The target is a MafI family immunity protein from Pseudomonas sp. M47T1.

Target sequence: MTVYDKIVLTFGRKFEGRLLPEILEGAMNYVGHGEARLAFEILCDHIAEHDVVITLAEYNEAIILAEEMGSNFEELPFVYIRKNLVVD

Starting antibody Fv, numbered sequentially along each chain: VH: EVQLLESGGGLVRPGGSLRLSCAASEFSDDVLRMVWVRQAPGKGLEWVSAITILSGKIYYADSVKSRFTISRDNSKNTLYLQMNSLRAEDTAVYYCARLEVSETGLLLLWGRGTLVTVSS VL: QSVLTQPPSVSAAPGQKVAVSCSGSSSDLEYQIVSWYQQLPGTAPKLLIYDSNKRRSGIPDRFSGSKSGTSATLGITGLQTGDEADYYCGTVDFSSGKNVFGGGTRLTVL

All structures and binding verdicts here come from computation, not from experiment.

The first trial changes heavy isoleucine 53 to valine, heavy leucine 99 to phenylalanine, heavy leucine 106 to arginine and light tyrosine 31 to alanine. Light Tyr31 meets the target's Asn60, Arg82 and Leu85; the heavy residues touch its Ile64 or graze its Glu68. The variant ranks far lower than the starting design, which remains the reference. No reliable binding mode emerges, so no single mutation can be blamed.

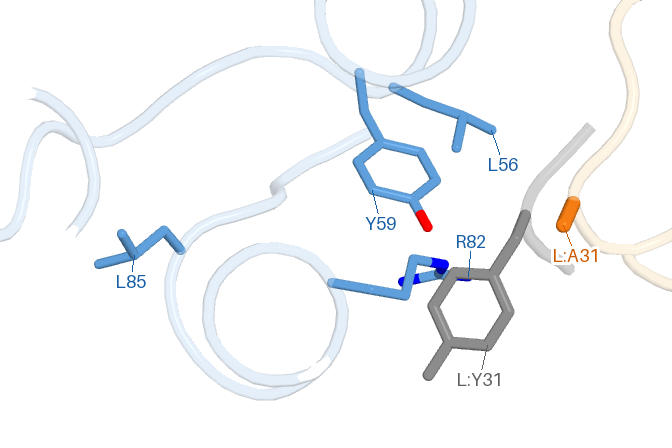
Light tyrosine 31 to alanine near target Tyr59, Arg82 and Leu85, with the old side chain gray, the new one orange and the target blue. Throughout, dashed lines are the polar contacts of just the one model drawn; the text follows the consensus of the predictions, so the two can differ.

The second trial changes heavy leucines 32 and 106, both against target Ile64, to valine, and heavy serine 55, against target Glu68, to proline. Predicted affinity decreases. Heavy Val32 shifts to Glu68, and heavy Leu54 loses its backbone hydrogen bond to that glutamate, perhaps because the adjacent proline constrains CDR-H2.

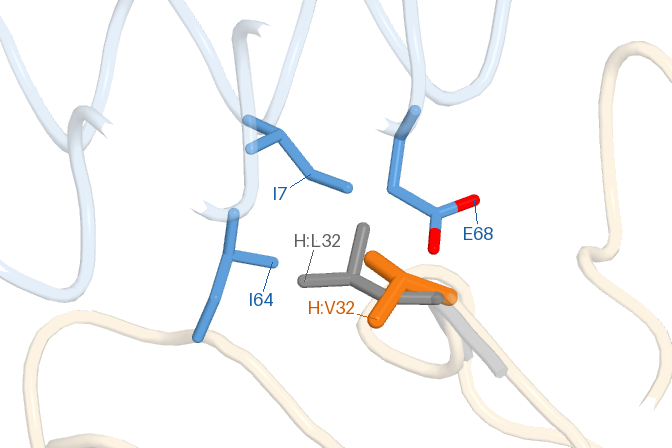
Heavy leucine 32 to valine near target Ile7, Ile64 and Glu68.

Next come heavy leucine 54 to serine, serine 55 to lysine, glycine 105 to glutamine and leucine 106 to lysine. Heavy Leu54 nestles among target Val3, Tyr4, Ile7 and Glu68; the others touch Glu68, nothing and Ile64, respectively. The result is inferior by the score. Heavy Ser54 retains only Tyr4, and heavy Lys106 leaves the target, suggesting that polar side chains serve these nonpolar patches poorly.

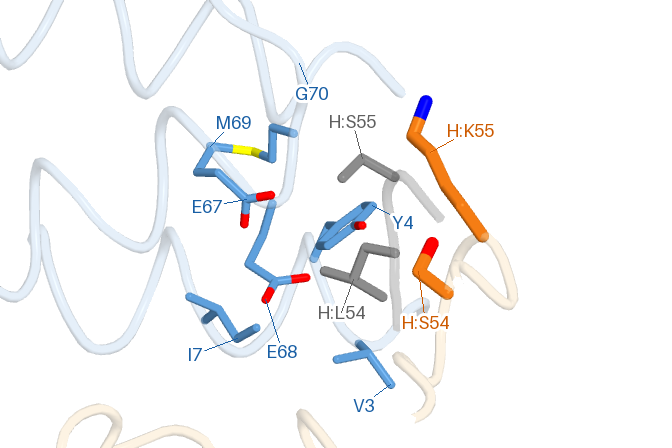
Heavy leucine 54 to serine and serine 55 to lysine near target Val3, Tyr4, Ile7 and Glu68.

Heavy serine 102 to valine alters a CDR-H3 residue that grazes target Lys14. The ranking is essentially unchanged, and the reference stays. Valine makes the same marginal contact, apparently burying little extra surface.

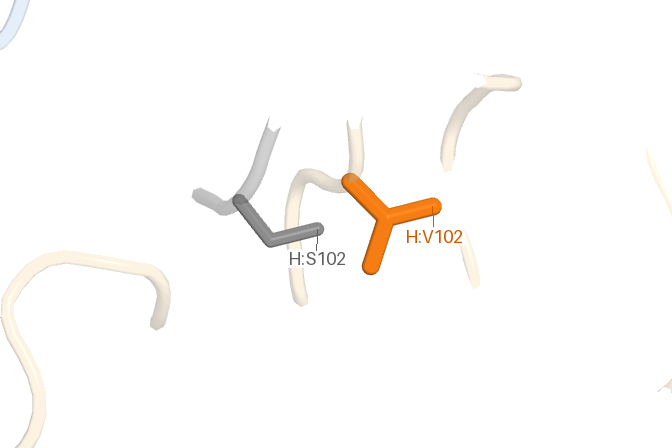
Heavy serine 102 to valine, with no target residue close enough to draw.

The fifth trial combines heavy leucine 32 to glutamate, light tyrosine 31 to threonine and light phenylalanine 94 to leucine. The leucine touches target Ile64, the tyrosine Asn60, Arg82 and Leu85, and the phenylalanine Asn60, Ile63 and Ile64. Predicted affinity decreases sharply. The complex cannot be modelled dependably; losing two aromatic rings and placing an acid by an acidic helix are both plausible causes.

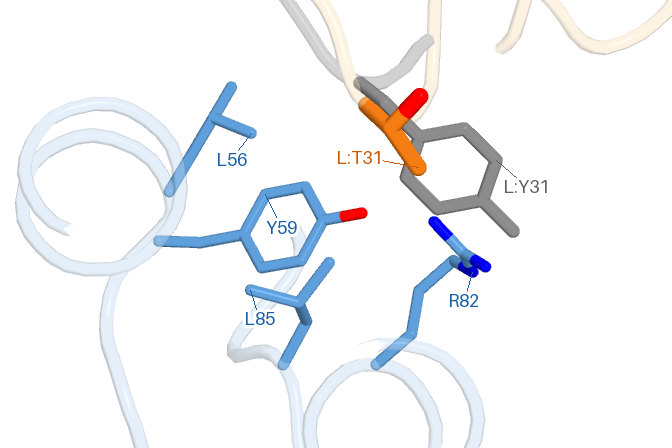
Light tyrosine 31 to threonine near target Tyr59, Arg82 and Leu85.

Light isoleucine 33 to valine trims a CDR-L1 side chain resting on target Leu56 and Ala57. This variant is superior by the score and becomes the reference. Valine keeps both contacts and adds packing and a backbone hydrogen bond with target Asn60. Removing one carbon probably lets the loop settle closer while preserving its hydrophobic contact.

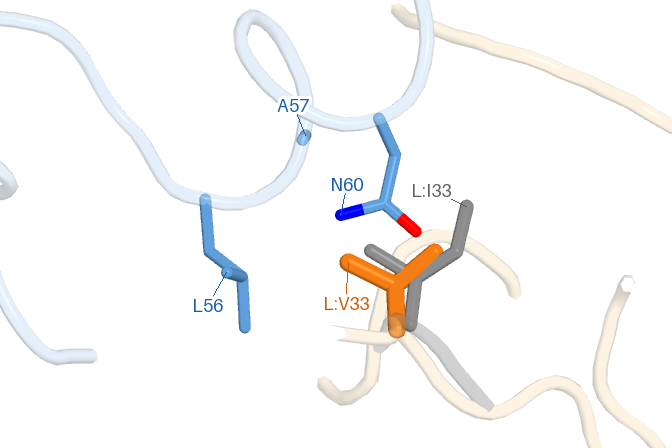
Light isoleucine 33 to valine near target Leu56, Ala57 and Asn60.

The seventh trial changes heavy arginine 33 to glycine, light tyrosine 31 to proline, light phenylalanine 94 to tyrosine and light serine 96 to leucine. The arginine pairs with target Glu67, the tyrosine covers Tyr59, Arg82 and Leu85, the phenylalanine meets Asn60 and Ile63, and the serine is free. The design ranks far lower. Light Pro31 preserves a backbone bond to Asn60 but none of the ring's packing, and the salt bridge disappears; both losses probably contribute.

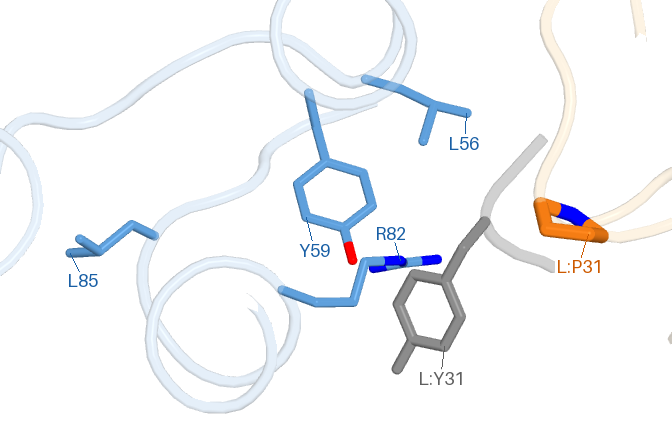
Light tyrosine 31 to proline near target Tyr59, Arg82 and Leu85.

Heavy leucine 106 to methionine is then joined by light glutamine 32 to isoleucine, lysine 98 to arginine and asparagine 99 to leucine. The leucine lies against target Glu61 and Ile64, the glutamine skims Leu56 and Asn60, and the other two touch no target residue. Predicted affinity increases, and all four mutations enter the reference. Heavy Met106 meets Asn60 and Glu61, while light Asp93 reaches Ile64. Flexible methionine may fit this helix better, but its contribution is not isolated.

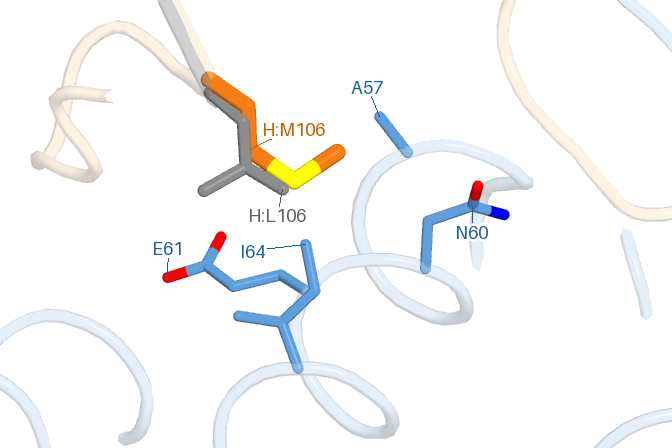
Heavy leucine 106 to methionine near target Asn60, Glu61 and Ile64.

The ninth trial changes light tyrosine 31 to histidine, isoleucine 32 to leucine, aspartate 51 to glycine and serine 96 to threonine. The tyrosine engages target Asn60, Arg82 and Leu85, the aspartate touches Ala57, and the others contribute little contact. The variant is far inferior by the score. Its placement is uncertain, so any failure of histidine's smaller ring to replace tyrosine remains conjecture.

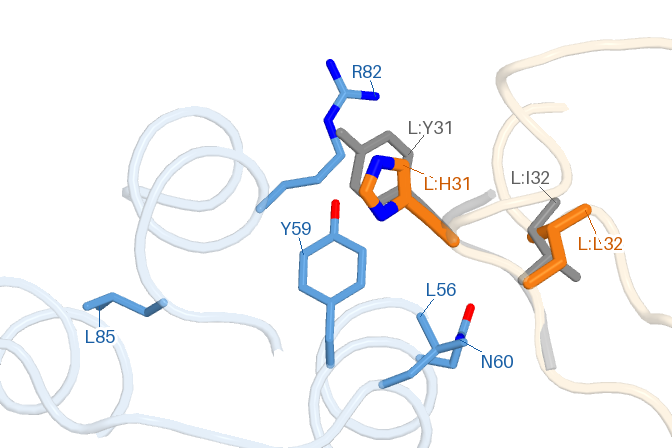
Light tyrosine 31 to histidine and isoleucine 32 to leucine near target Leu56, Asn60 and Arg82.

The tenth changes heavy arginine 33 to isoleucine, isoleucine 53 to valine, serine 55 to alanine and methionine 106 to leucine. The arginine bridges target Glu67 and Glu68, the next two border Glu68, and the methionine meets Asn60 and Glu61. Predicted affinity decreases steeply. Only heavy position 33 among these loses its contacts, which points to the missing positive charge, even though heavy Lys57 now pairs with Glu67.

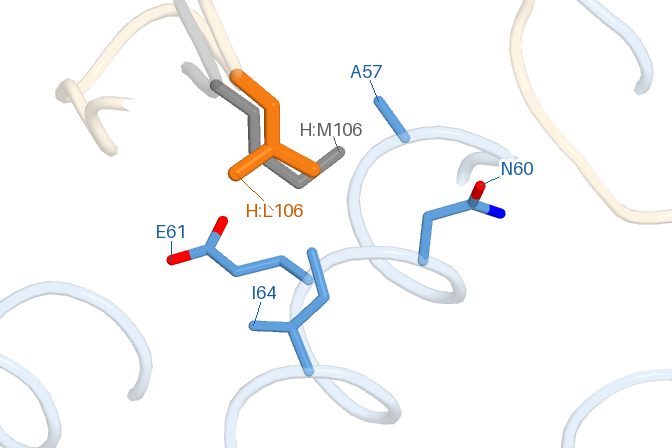
Heavy methionine 106 to leucine near target Asn60, Glu61 and Ile64.

Heavy leucine 32 to tyrosine and heavy tyrosine 59 to arginine follow, with light isoleucine 32 to threonine and light serine 96 to tyrosine. The leucine touches target Ile7 and Glu68, and the tyrosine hydrogen-bonds to Glu67; the light residues are peripheral. This combination ranks lower. Both new heavy side chains disengage, and heavy Asp29 and Asp30 lose target Lys6, as though the bulky ring displaces CDR-H1.

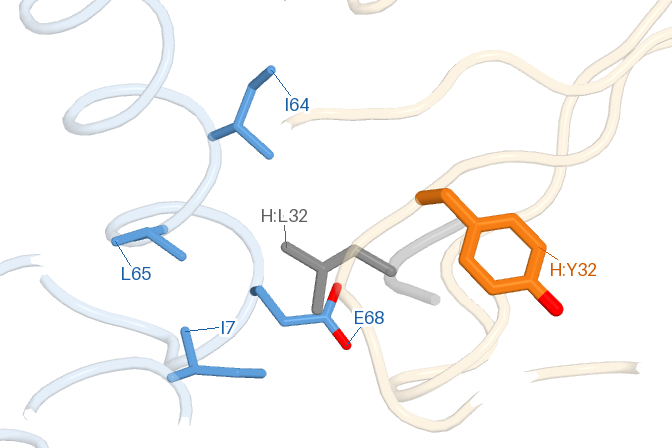
Heavy leucine 32 to tyrosine near target Ile7, Ile64 and Glu68.

The twelfth trial changes heavy aspartate 30 to leucine, heavy valine 101 to leucine and light isoleucine 32 to arginine. The aspartate forms a salt bridge with target Lys6, the valine touches Glu61, and the isoleucine skims Leu56 and Asn60. The design ranks higher and takes over as the reference. Heavy Leu30 lies against Lys6 and Ile7, heavy Leu101 spans Ile7, Thr10 and Glu61, and light Arg32 stays marginal. Burying more of the target's first helix plausibly outweighs losing this salt bridge and the one between heavy Arg33 and Glu67.

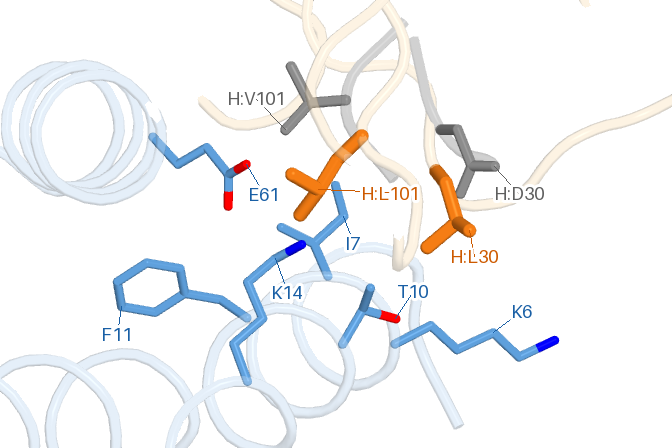
Heavy valine 101 and aspartate 30 to leucine near target Lys6, Ile7, Thr10 and Glu61.

Heavy isoleucine 53 to valine, now alone, shortens a residue that brushes target Val3 and Glu68. Predicted affinity holds level, and the reference stands. Valine still brushes Glu68, so the extra carbon seems dispensable.

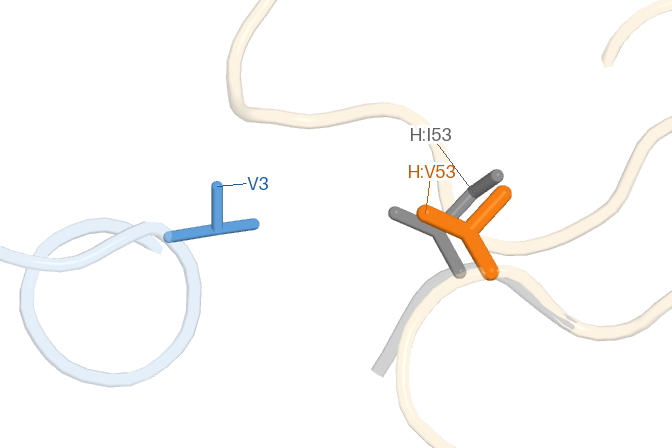
Heavy isoleucine 53 to valine near target Val3.

Light valine 33 to alanine shrinks the side chain against target Leu56, Ala57 and Asn60. It is inferior by the score. The backbone bond to Asn60 survives, but the packing vanishes. Alanine appears too small here and isoleucine somewhat too large.

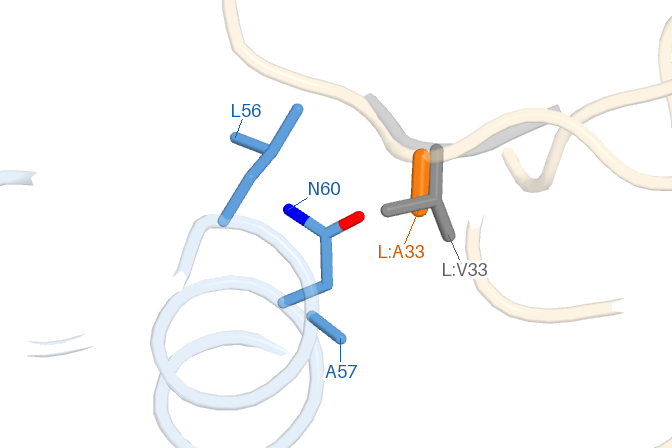
Light valine 33 to alanine near target Leu56, Ala57 and Asn60.

The fifteenth trial repeats light valine 33 to alanine, adding heavy leucine 30 to aspartate, heavy leucine 101 to valine and light leucine 99 to asparagine. The valine covers target Leu56, Ala57 and Asn60, both heavy leucines reach Ile7, and the light leucine is away from the target. Predicted affinity decreases greatly. Heavy Asp30 detaches, heavy Val101 keeps only Glu61, and light Ala33 again loses its packing. The drop exceeds that from alanine alone, consistent with the value of covering Ile7.

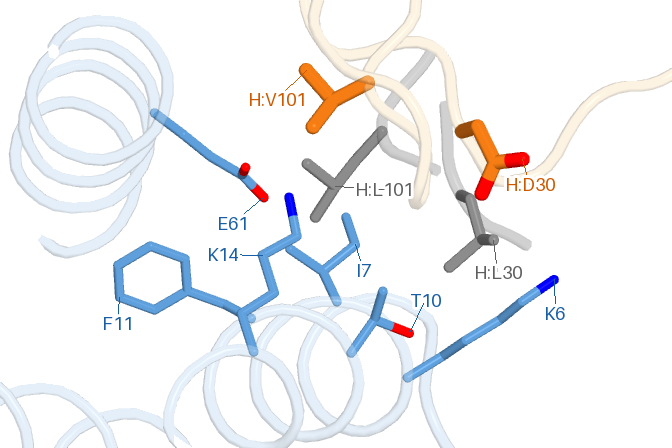
Heavy leucine 101 to valine and leucine 30 to aspartate near target Lys6, Ile7, Thr10 and Glu61.

Heavy methionine 34 to glutamate affects a CDR-H1 residue outside the interface. The variant ranks about level and is not adopted. Glutamate likewise misses the target, which probably explains the indifference.

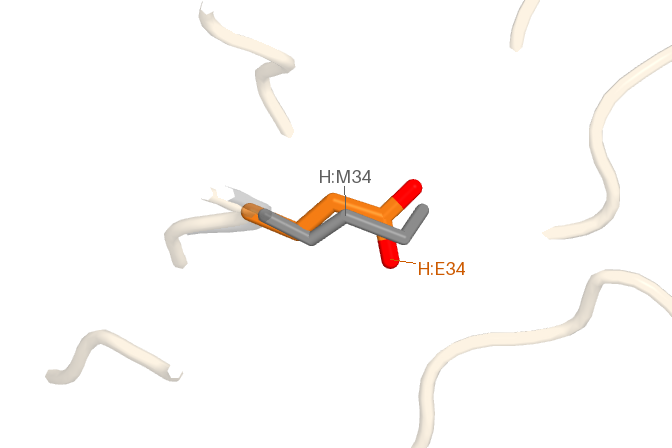
Heavy methionine 34 to glutamate, with no target residue close enough to draw.

Heavy serine 28 to asparagine replaces another residue with no lasting target contact. The two designs are comparable by the score, so the reference remains. Asparagine also finds no partner, and nearby contacts change only a little.

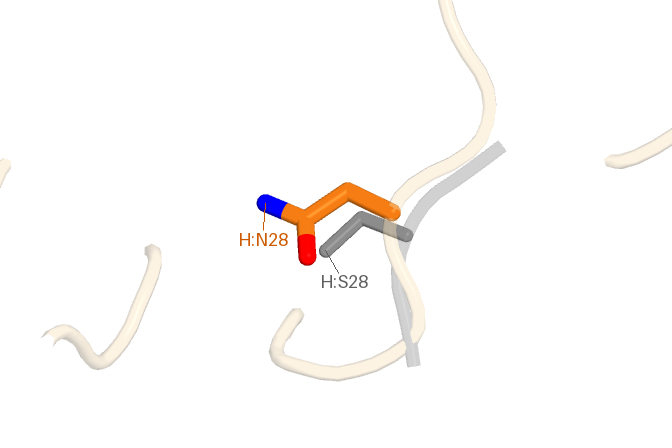
Heavy serine 28 to asparagine, with no target residue close enough to draw.

The eighteenth trial changes heavy leucine 32 to aspartate, light tyrosine 31 to lysine and light arginine 32 to glutamate. The leucine touches target Ile7, the tyrosine Asn60 and Arg82, and the arginine grazes Leu56 and Asn60. The variant ranks far lower. No trustworthy complex is predicted; an acid facing Ile7 and a lysine facing Arg82 would both be chemically unfavorable.

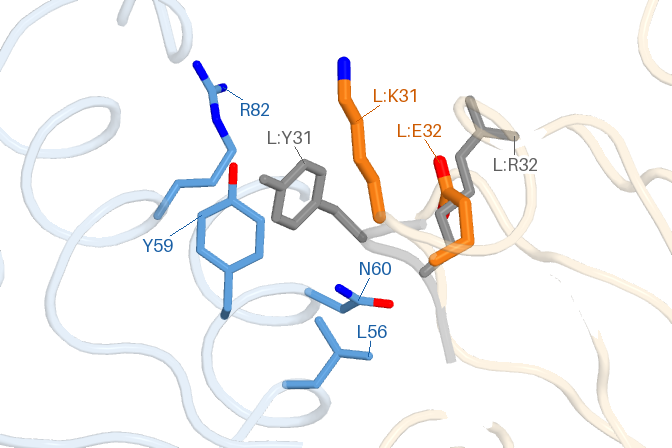
Light tyrosine 31 to lysine and arginine 32 to glutamate, overlaid on the reference pose near target Leu56, Asn60 and Arg82.

The best design comes from the twelfth trial and ranks far higher than the start, with a confidently predicted interface. It carries heavy Leu30, Leu101 and Met106 and light Arg32, Val33, Arg98 and Leu99.

Final sequence: VH: EVQLLESGGGLVRPGGSLRLSCAASEFSDLVLRMVWVRQAPGKGLEWVSAITILSGKIYYADSVKSRFTISRDNSKNTLYLQMNSLRAEDTAVYYCARLELSETGMLLLWGRGTLVTVSS VL: QSVLTQPPSVSAAPGQKVAVSCSGSSSDLEYRVVSWYQQLPGTAPKLLIYDSNKRRSGIPDRFSGSKSGTSATLGITGLQTGDEADYYCGTVDFSSGRLVFGGGTRLTVL

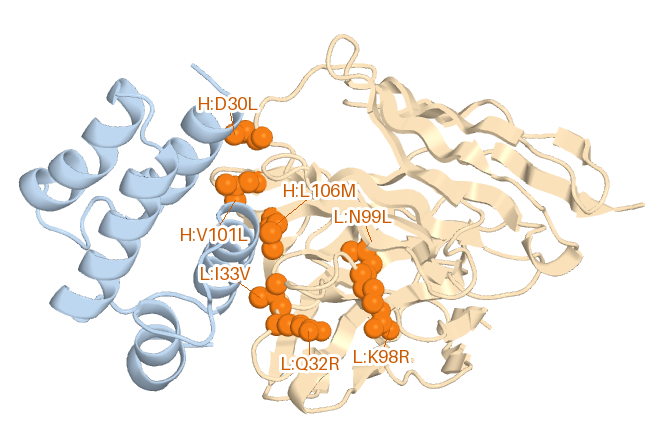
The final complex, with the target pale blue, the binder pale orange and side chains that differ from the start as orange spheres.

The predictions favor hydrophobic coverage of the target's helices. Leucines at heavy 30, 32, 54 and 101 surround target Ile7, heavy Met106 lies against Glu61 and Ile64, and light Phe94 covers Asn60, Ile63, Ile64 and Phe73. Light 33 offers the clearest single-residue evidence, favoring valine over both isoleucine and alanine against target Leu56, Ala57 and Asn60.

Target Glu67 and Glu68 favor polar and basic partners: heavy Thr52 and Ser55 supply hydrogen bonds, and heavy Lys57 a salt bridge. Every variant replacing light Tyr31, heavy Leu32 or heavy Arg33 ranks lower, although always with other mutations present, so these residues are best retained. The predictions disfavor placing charges on nonpolar patches or shrinking side chains until their packing is lost, and the substitutions tried alone at heavy 28, 34, 53 and 102 offer no clear gain.